# A minibinder against a DUF3168 protein, mutation by mutation

The surface this binder covers is a stretch of β-strands and adjoining loops, where acidic and basic side chains lie among a few nonpolar ones. It belongs to a DUF3168 domain-containing protein from Tepidamorphaceae, and the 88-residue minibinder meets it mainly through helices 3 and 4. All structures and outcomes here are computed predictions, with no binding measurements behind them.

Target sequence: MSAALALQAALFAALKADAPLAALVGTAVYDGAPQDGGFPHVTLADLASLDHSDTGGDGEEHFATFLVWSRDGGRRQALEILGAMTAVLDEAALSLTGHSLIDLRVERTEARRQSDGRTWRGLMRLRAVTEMA

Starting binder: DRDVYALLDEIARVADEERKRLGLPAEPFDAAIKKIRAEIEKNGGEMSRRAMLRFLREFFNAARNSPDGEKYKIVHRKLTDLVYRFYQ

Here is the predicted structure of the unmutated complex.
């Protein structure tokens, strides 16, 4: 299993298992944009992986972007969802199949109103460092 | 060339400042810093970003389940910031 796939699986497992987050979004945590997404929901919009090998072995650095979509719940709902996601993921000790998670951190979050004046987009940028187990 | 000993000195300084502010004991931090220094010396004055991050995580993983776990996470975050900036 690639480090990126193992990381994505672990991120989704952690988010979907969290009761506070489930109270906010139910099951609406998706890989990529849903075709018929209700609000609120969370998507993994991007996952980029870069080689991070050294003389001690193979490793990778990963950058993930999650998006939070809120409508009637506004900025507050977007911020509540981002906060619950941060509590789950920042500094988390996740198990990756075939890899070790060396670092996982939330780099930044933001919430911005979209041009339709009704939709709010939350953004969370994650950094992870992995190595072969 | 980058001076990994200078990085470790900065890590030690920031760790001491933050652990005092948060009311954490000195000994575990001093022991962790000594261990990292010995590893740098063993490797001829070299240490990769990933190796530095691994040593820091191993120390803080042991501490995160204590009653002070959230305080140790705060310190860990500040120290990894230094590592990322150094190895940019």
């Amino acid at each position: 299993m690639s480090a990126a796939l193992a990381l994505q699986a672990a991120l989704f497992a952690a988010l979907k298992a969290d009761a506070p987050l489930a109270a906010l979004v139910g099951t609406a945590v998706y890989d990529g944009a849903p075709q018929d997404g209700g609000f609120p929901h969370v998507t993994l919009a991007d996952l980029a992986s870069l080689d991070h090998s050294d003389t001690g072995g193979d490793g990778e650095e990963h950058f993930a972007t999650f998006l939070v979509w809120s409508r009637d719940g506004g900025r507050r709902q977007a911020l509540e969802i981002l906060g619950a996601m941060t509590a789950v993921l920042d500094e988390a000790a996740l198990s990756l199949t075939g890899h070790s998670l060396i670092d996982l951190r939330v780099e930044r979050t933001e919430a911005r109103r979209q041009s339709d004046g009704r939709t709010w987009r939350g953004l969370m940028r994650l950094r992870a460092v992995t190595e072969m187990a | 060339d980058r001076d990994v000993y200078a990085l470790l000195d900065e890590i030690a300084r920031v760790a001491d400042e933050e652990r005092k502010r948060l009311g954490l004991p000195a000994e575990p931090f001093d022991a962790a810093i000594k261990k990292i220094r010995a590893e740098i010396e063993k490797n001829g004055g070299e240490m990769s970003r990933r190796a530095m991050l691994r040593f820091l995580r191993e120390f803080f993983n042991a501490a995160r389940n204590s009653p002070d776990g959230e305080k140790y996470k705060i310190v860990h975050r500040k120290l990894t910031d230094l590592v990322y900036r150094f190895y940019q």

Each mutant is made from, and compared with, the best design so far, called the reference. Mutations are always in the binder.

## K73N

What happens when Lys73 on helix 4 becomes asparagine? The mutant ranks worse. Lysine rests against target Glu91, which the shorter asparagine hardly reaches. Losing that contact probably costs more than is gained by binder Leu53 settling against target Val129.

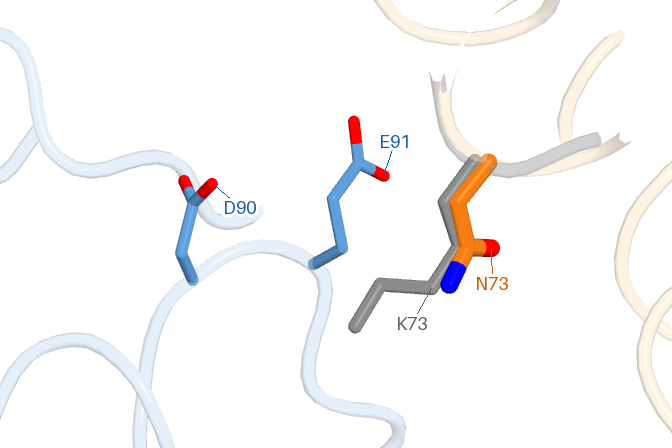
K73N is shown near target Asp90 and Glu91, with the old side chain gray, the new one orange and target residues blue. These views use one predicted model apiece and draw its polar contacts as dashes; the text counts only contacts that most of the models share.

## A51K

How does the binder respond to lysine in place of Ala51 on helix 3? Predicted binding is about the same. Alanine only grazes target Asp54, and lysine does no more, forming no salt bridge despite its opposite charge. Ala51 stays.

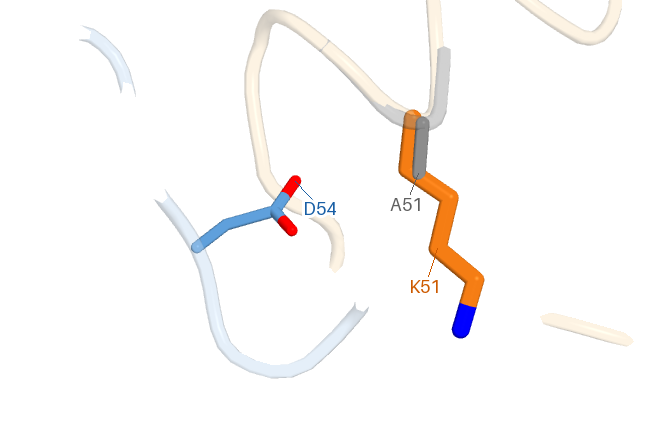
A51K is shown beside target Asp54.

## R77Y

What does tyrosine do in place of Arg77 on helix 4? It is predicted to weaken binding. On the target, the arginine forms a salt bridge with Asp90, hydrogen-bonds to the Val106 backbone and lies against Arg105 despite their like charges. Tyrosine keeps the contact with Arg105 and adds a hydrogen bond there, but loses the links to Asp90 and Val106. Binder Thr80 also loses its bond to Arg105. These losses appear to outweigh any relief from repulsion.

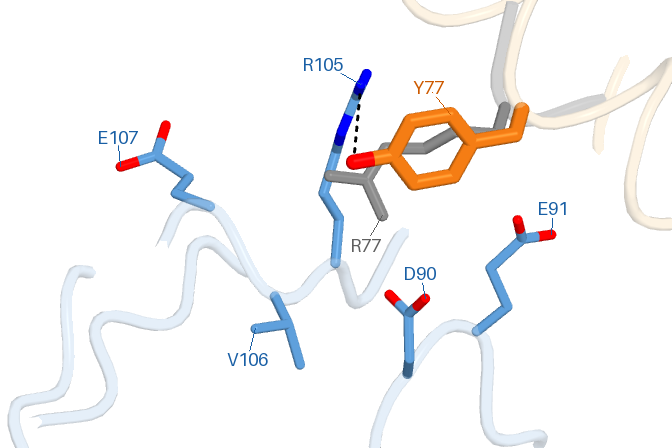
R77Y is shown with target Asp90, Arg105 and Val106.

## R50F

How does phenylalanine fare in place of Arg50 on helix 3? This mutant ranks worse. Arginine forms salt bridges with target Asp54 and Glu131 and hydrogen bonds with the backbone of His52 and Gly57. The ring gives these up for packing against target Ser53, Asp54, Gly59, Glu60 and Val129, while binder Arg54 loses contact with target Ile102. The rigid ring may fit this site awkwardly.

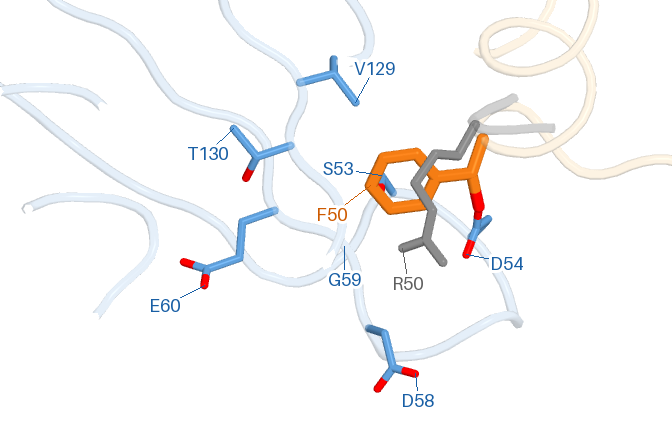
R50F is shown among target Ser53, Asp54, Gly59, Glu60 and Val129.

## L53A

What follows from trimming Leu53 on helix 3 to alanine? Predicted binding weakens sharply. Leucine only brushes target Ile102 and Val129, yet with alanine the binder can no longer be placed reliably on the target. Such light contacts do not explain so large an effect. Leucine may shield this nonpolar patch or support the binder's own fold.

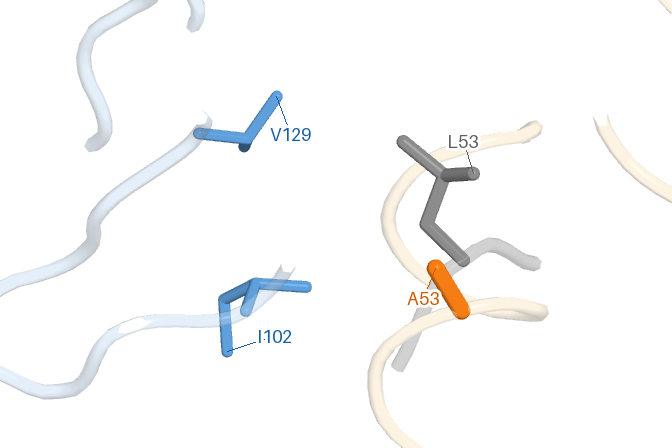
L53A is shown facing target Ile102 and Val129.

## R77Q

What if Arg77 becomes glutamine, which is polar but neutral? The mutant ranks far worse. The salt bridge to target Asp90 and the bond to the Val106 backbone disappear, and glutamine only skims Asp90, Glu91 and Arg105. Polarity without arginine's reach and charge seems insufficient.

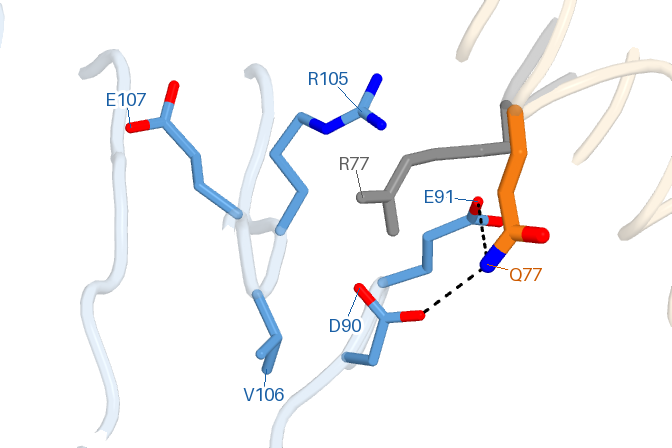
R77Q is shown with target Asp90, Glu91, Arg105 and Val106.

## R77I

How does a branched, nonpolar isoleucine do at position 77? It is predicted to weaken binding greatly. Isoleucine leans on target Glu91 but reproduces none of arginine's interactions. Binder Thr80 and Tyr84 also lose their contacts with target Arg105, suggesting that the disturbance spreads along helix 4.

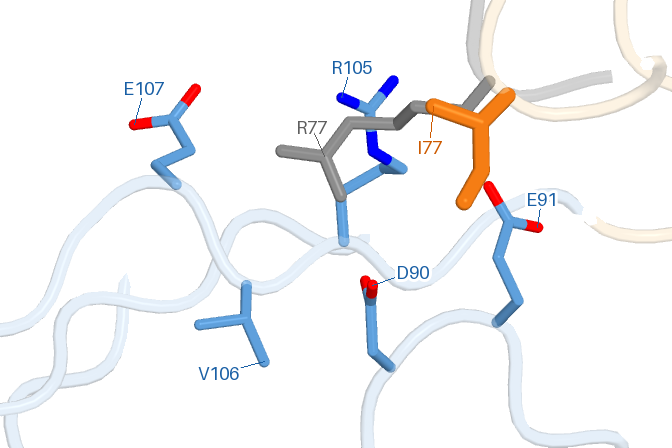
R77I is shown near target Asp90, Glu91 and Arg105.

## D81Q

What is the effect of exchanging Asp81 on helix 4 for glutamine? The design ranks worse. Aspartate forms a salt bridge with target Arg105, whereas glutamine finds no lasting partner, and binder Arg77 stops lying against Arg105. The acid plausibly helps these arginines tolerate each other.

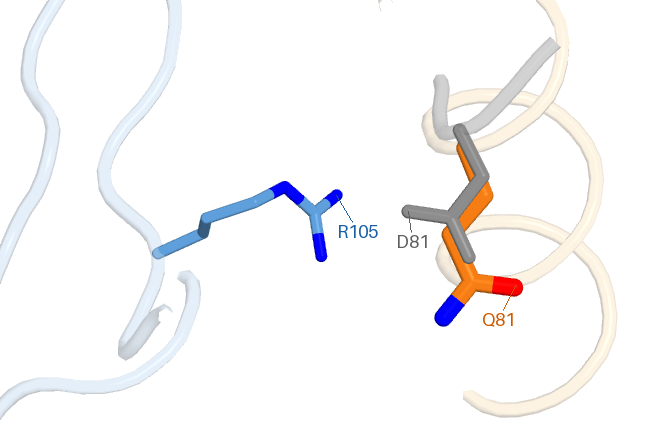
D81Q is shown beside target Arg105.

## R50L

What happens when Arg50 becomes leucine? The mutation is predicted to strengthen binding, and this mutant becomes the reference. Leucine gives up arginine's salt bridges and backbone bonds and nestles against target His52 and Asp54. Elsewhere, binder Leu53 meets target Val129, and binder Lys73 bonds to the backbone of target Asp90.

Phenylalanine also removes the charge and brings Leu53 onto Val129, yet ranks worse. The likely distinction is shape, with a smaller aliphatic side chain fitting where a ring is less comfortable.

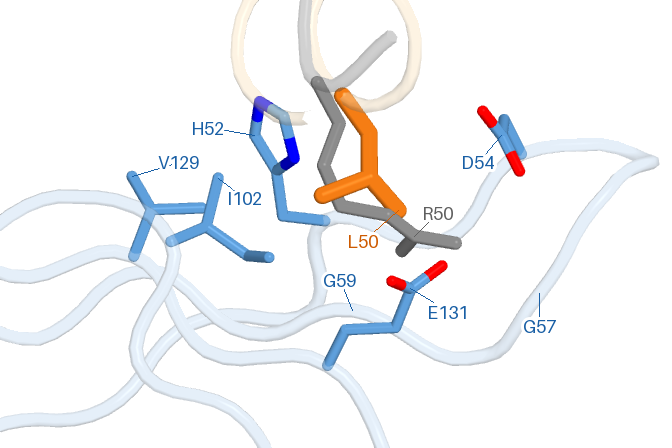
R50L is shown among target His52, Asp54, Ile102, Val129 and Glu131.

## V4T

With Leu50 in place, what does threonine do instead of Val4 on helix 1? The ranking hardly moves, so Val4 stays. Neither residue has a lasting contact with the target. Binder Ser48 and Leu50 lose their contacts with target Asp54, apparently at little cost.

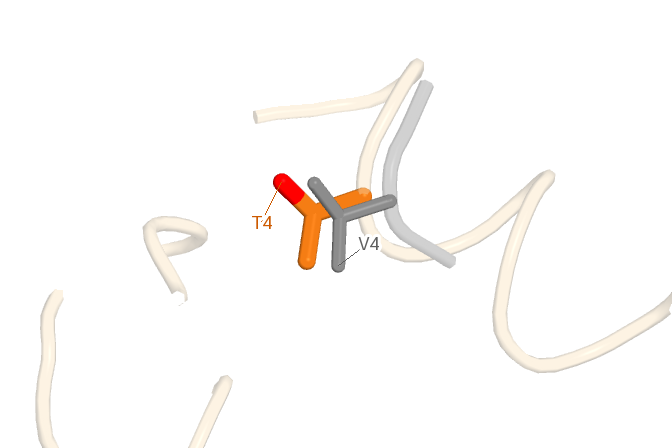
V4T is shown with no target residue close enough to draw.

## T80D

How does aspartate fare in place of Thr80 on helix 4? The mutant ranks far worse. Threonine hydrogen-bonds to target Arg105, and although an acid might seem a natural partner, the prediction no longer settles on a dependable complex. No new contacts can be read. One possibility is that a charge next to binder Asp81 and near target Asp103 crowds too many acids together.

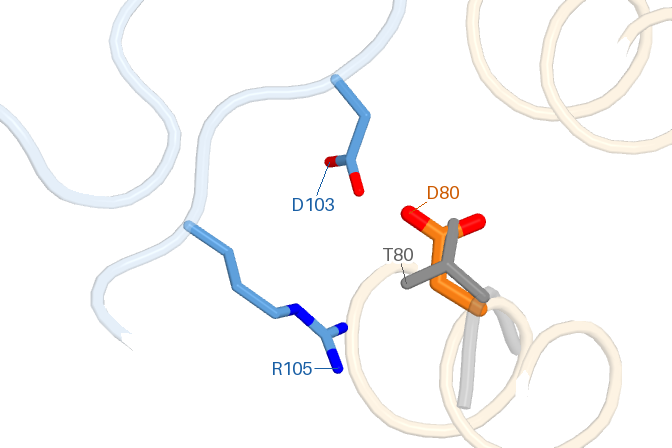
T80D is shown with target Asp103 and Arg105.

## Q88D

What comes of changing the binder's terminal Gln88 to aspartate? Predicted binding is essentially unchanged, and the mutation is not kept. Glutamine has no regular partner, while aspartate forms a salt bridge with target Arg127. An ion pair at a mobile chain end may barely repay the cost of shedding water and holding still.

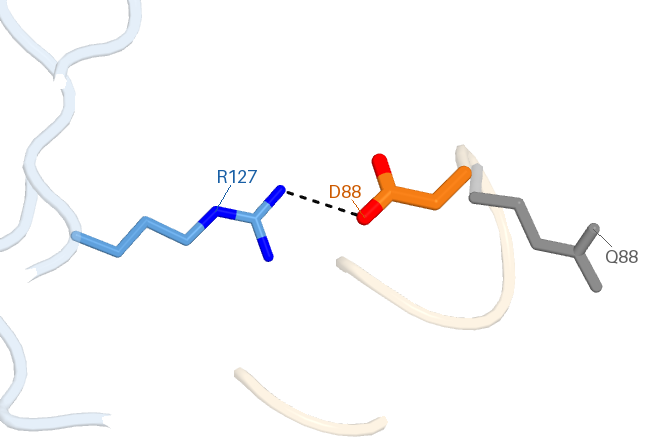
Q88D is shown beside target Arg127.

## R49K

What if Arg49 on helix 3 becomes lysine? The mutant ranks about level with the reference, which keeps Arg49. Lysine preserves the salt bridge to target Glu61 and remains near the like-charged Arg127, but trades the hydrogen bond and packing with His52 for contact with Asp54. Either positive side chain seems adequate.

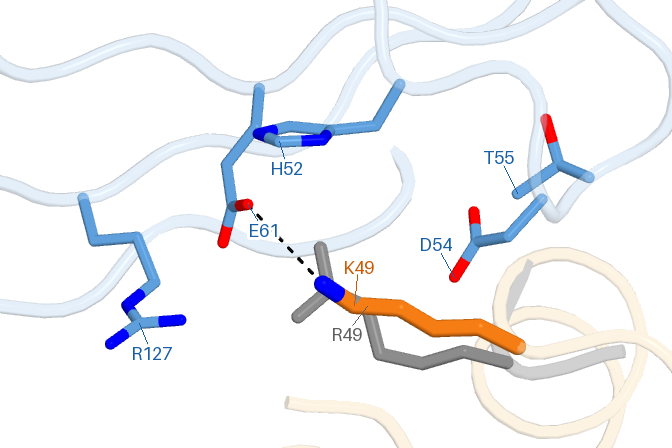
R49K is shown with target His52, Asp54, Glu61 and Arg127.

## F60L

What does leucine do in place of Phe60 on helix 3? The mutant ranks better and becomes the reference, carrying both R50L and F60L. Old and new side chains alike only graze target Glu91, so direct contact does not explain the gain. Elsewhere, binder Arg57 gains packing and a backbone hydrogen bond with target Leu101, and binder Arg77 gains a backbone bond to target Glu91, while Lys73 loses its bond to target Asp90. The smaller residue may let the helices seat differently.

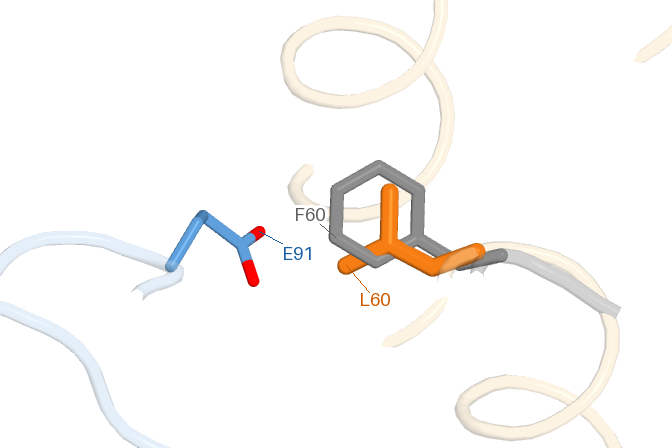
F60L is shown near target Glu91.

## E27A

How does the design respond when Glu27 on helix 2 becomes alanine? There is no appreciable change in predicted binding, and Glu27 stays. Neither side chain engages the target steadily, so this charge probably matters little to the interface.

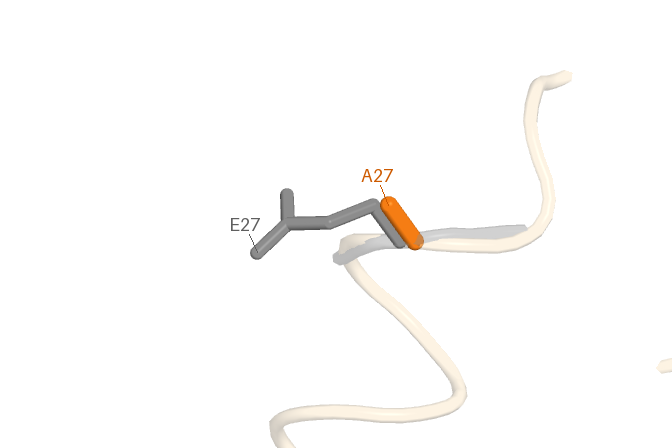
E27A is shown with no target residue within drawing range.

## R77M

What happens with a long, flexible methionine at position 77? Binding is predicted to weaken substantially. Methionine lies against target Glu91 and Arg105 and makes a backbone bond to the latter, but arginine's links to Asp90 and Val106 are gone. Binder Tyr84 also slips off Arg105. Length alone appears to be no substitute for arginine's charged, hydrogen-bonding tip.

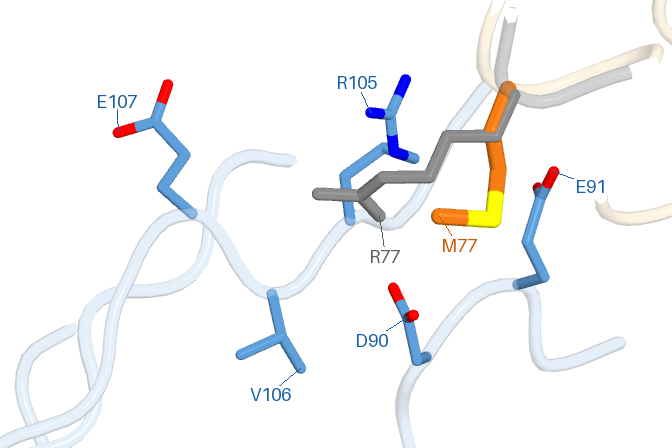
R77M is shown with target Asp90, Glu91, Arg105 and Val106.

## R57N

What follows when Arg57 on helix 3 becomes asparagine? The mutant ranks much as the reference does, so Arg57 stays. On the target, asparagine keeps the bond to the Leu101 backbone and the contact with Ile102, while losing the Ala92 backbone bond and the packing against Leu101. The retained interactions may be the ones that count.

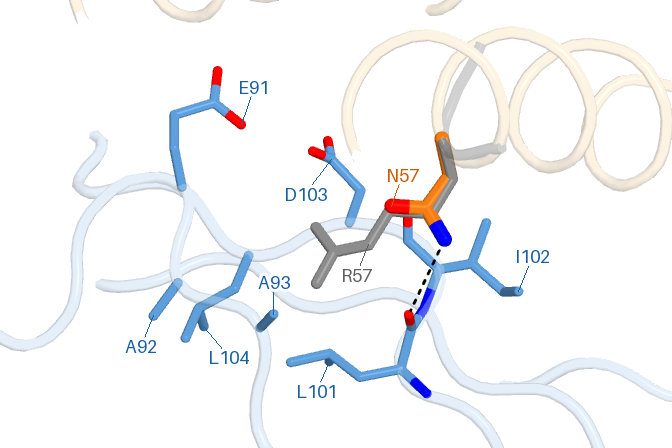
R57N is shown with target Ala92, Leu101 and Ile102.

## The resulting design

The best design carries R50L and F60L and ranks far better than the start. In its confidently predicted interface, Leu50 now rests against target Ile102 and Glu131.

Final binder: DRDVYALLDEIARVADEERKRLGLPAEPFDAAIKKIRAEIEKNGGEMSRLAMLRFLREFLNAARNSPDGEKYKIVHRKLTDLVYRFYQ

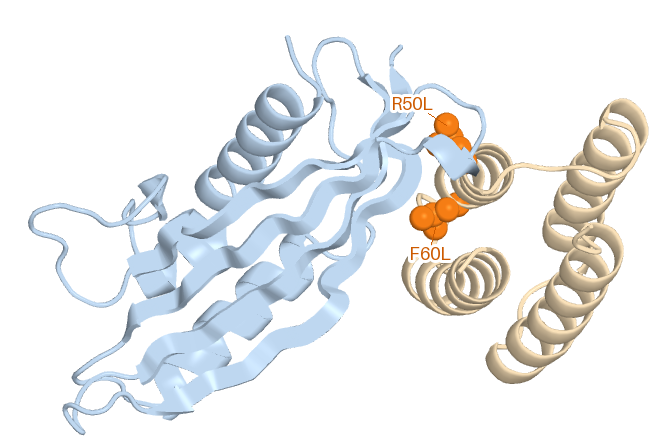
The whole complex is shown with the target pale blue, the binder pale orange and the changed side chains, Leu50 and Leu60, as orange spheres.

## What this target wants from a binder

On helix 4, the predictions favor a polar network around target Asp90, Glu91 and Arg105. Binder position 77 calls for arginine, which outranks tyrosine and far outranks glutamine, isoleucine and methionine. Target Arg105 is best met by a neutral hydroxyl at 80 and an acid at 81, and target Glu91 by a long side chain at 73. Binder His76 and Tyr84 hydrogen-bond to target Glu91 and Asp103 respectively, though no mutant tests them.

On helix 3, the predictions favor leucine at 50 and 53, by target Ile102 and Val129, and leucine over phenylalanine at 60. Position 49 accepts arginine or lysine opposite target Glu61, and position 57 accepts arginine or asparagine as a donor to the target's Leu101 backbone.

The changes to avoid, by these predictions, are replacing Arg77, putting aspartate at 80, neutralizing 81, shortening 53 or 73, and placing phenylalanine at 50. Adding charge at 51 or 88 brings no clear predicted gain, even where a new salt bridge forms.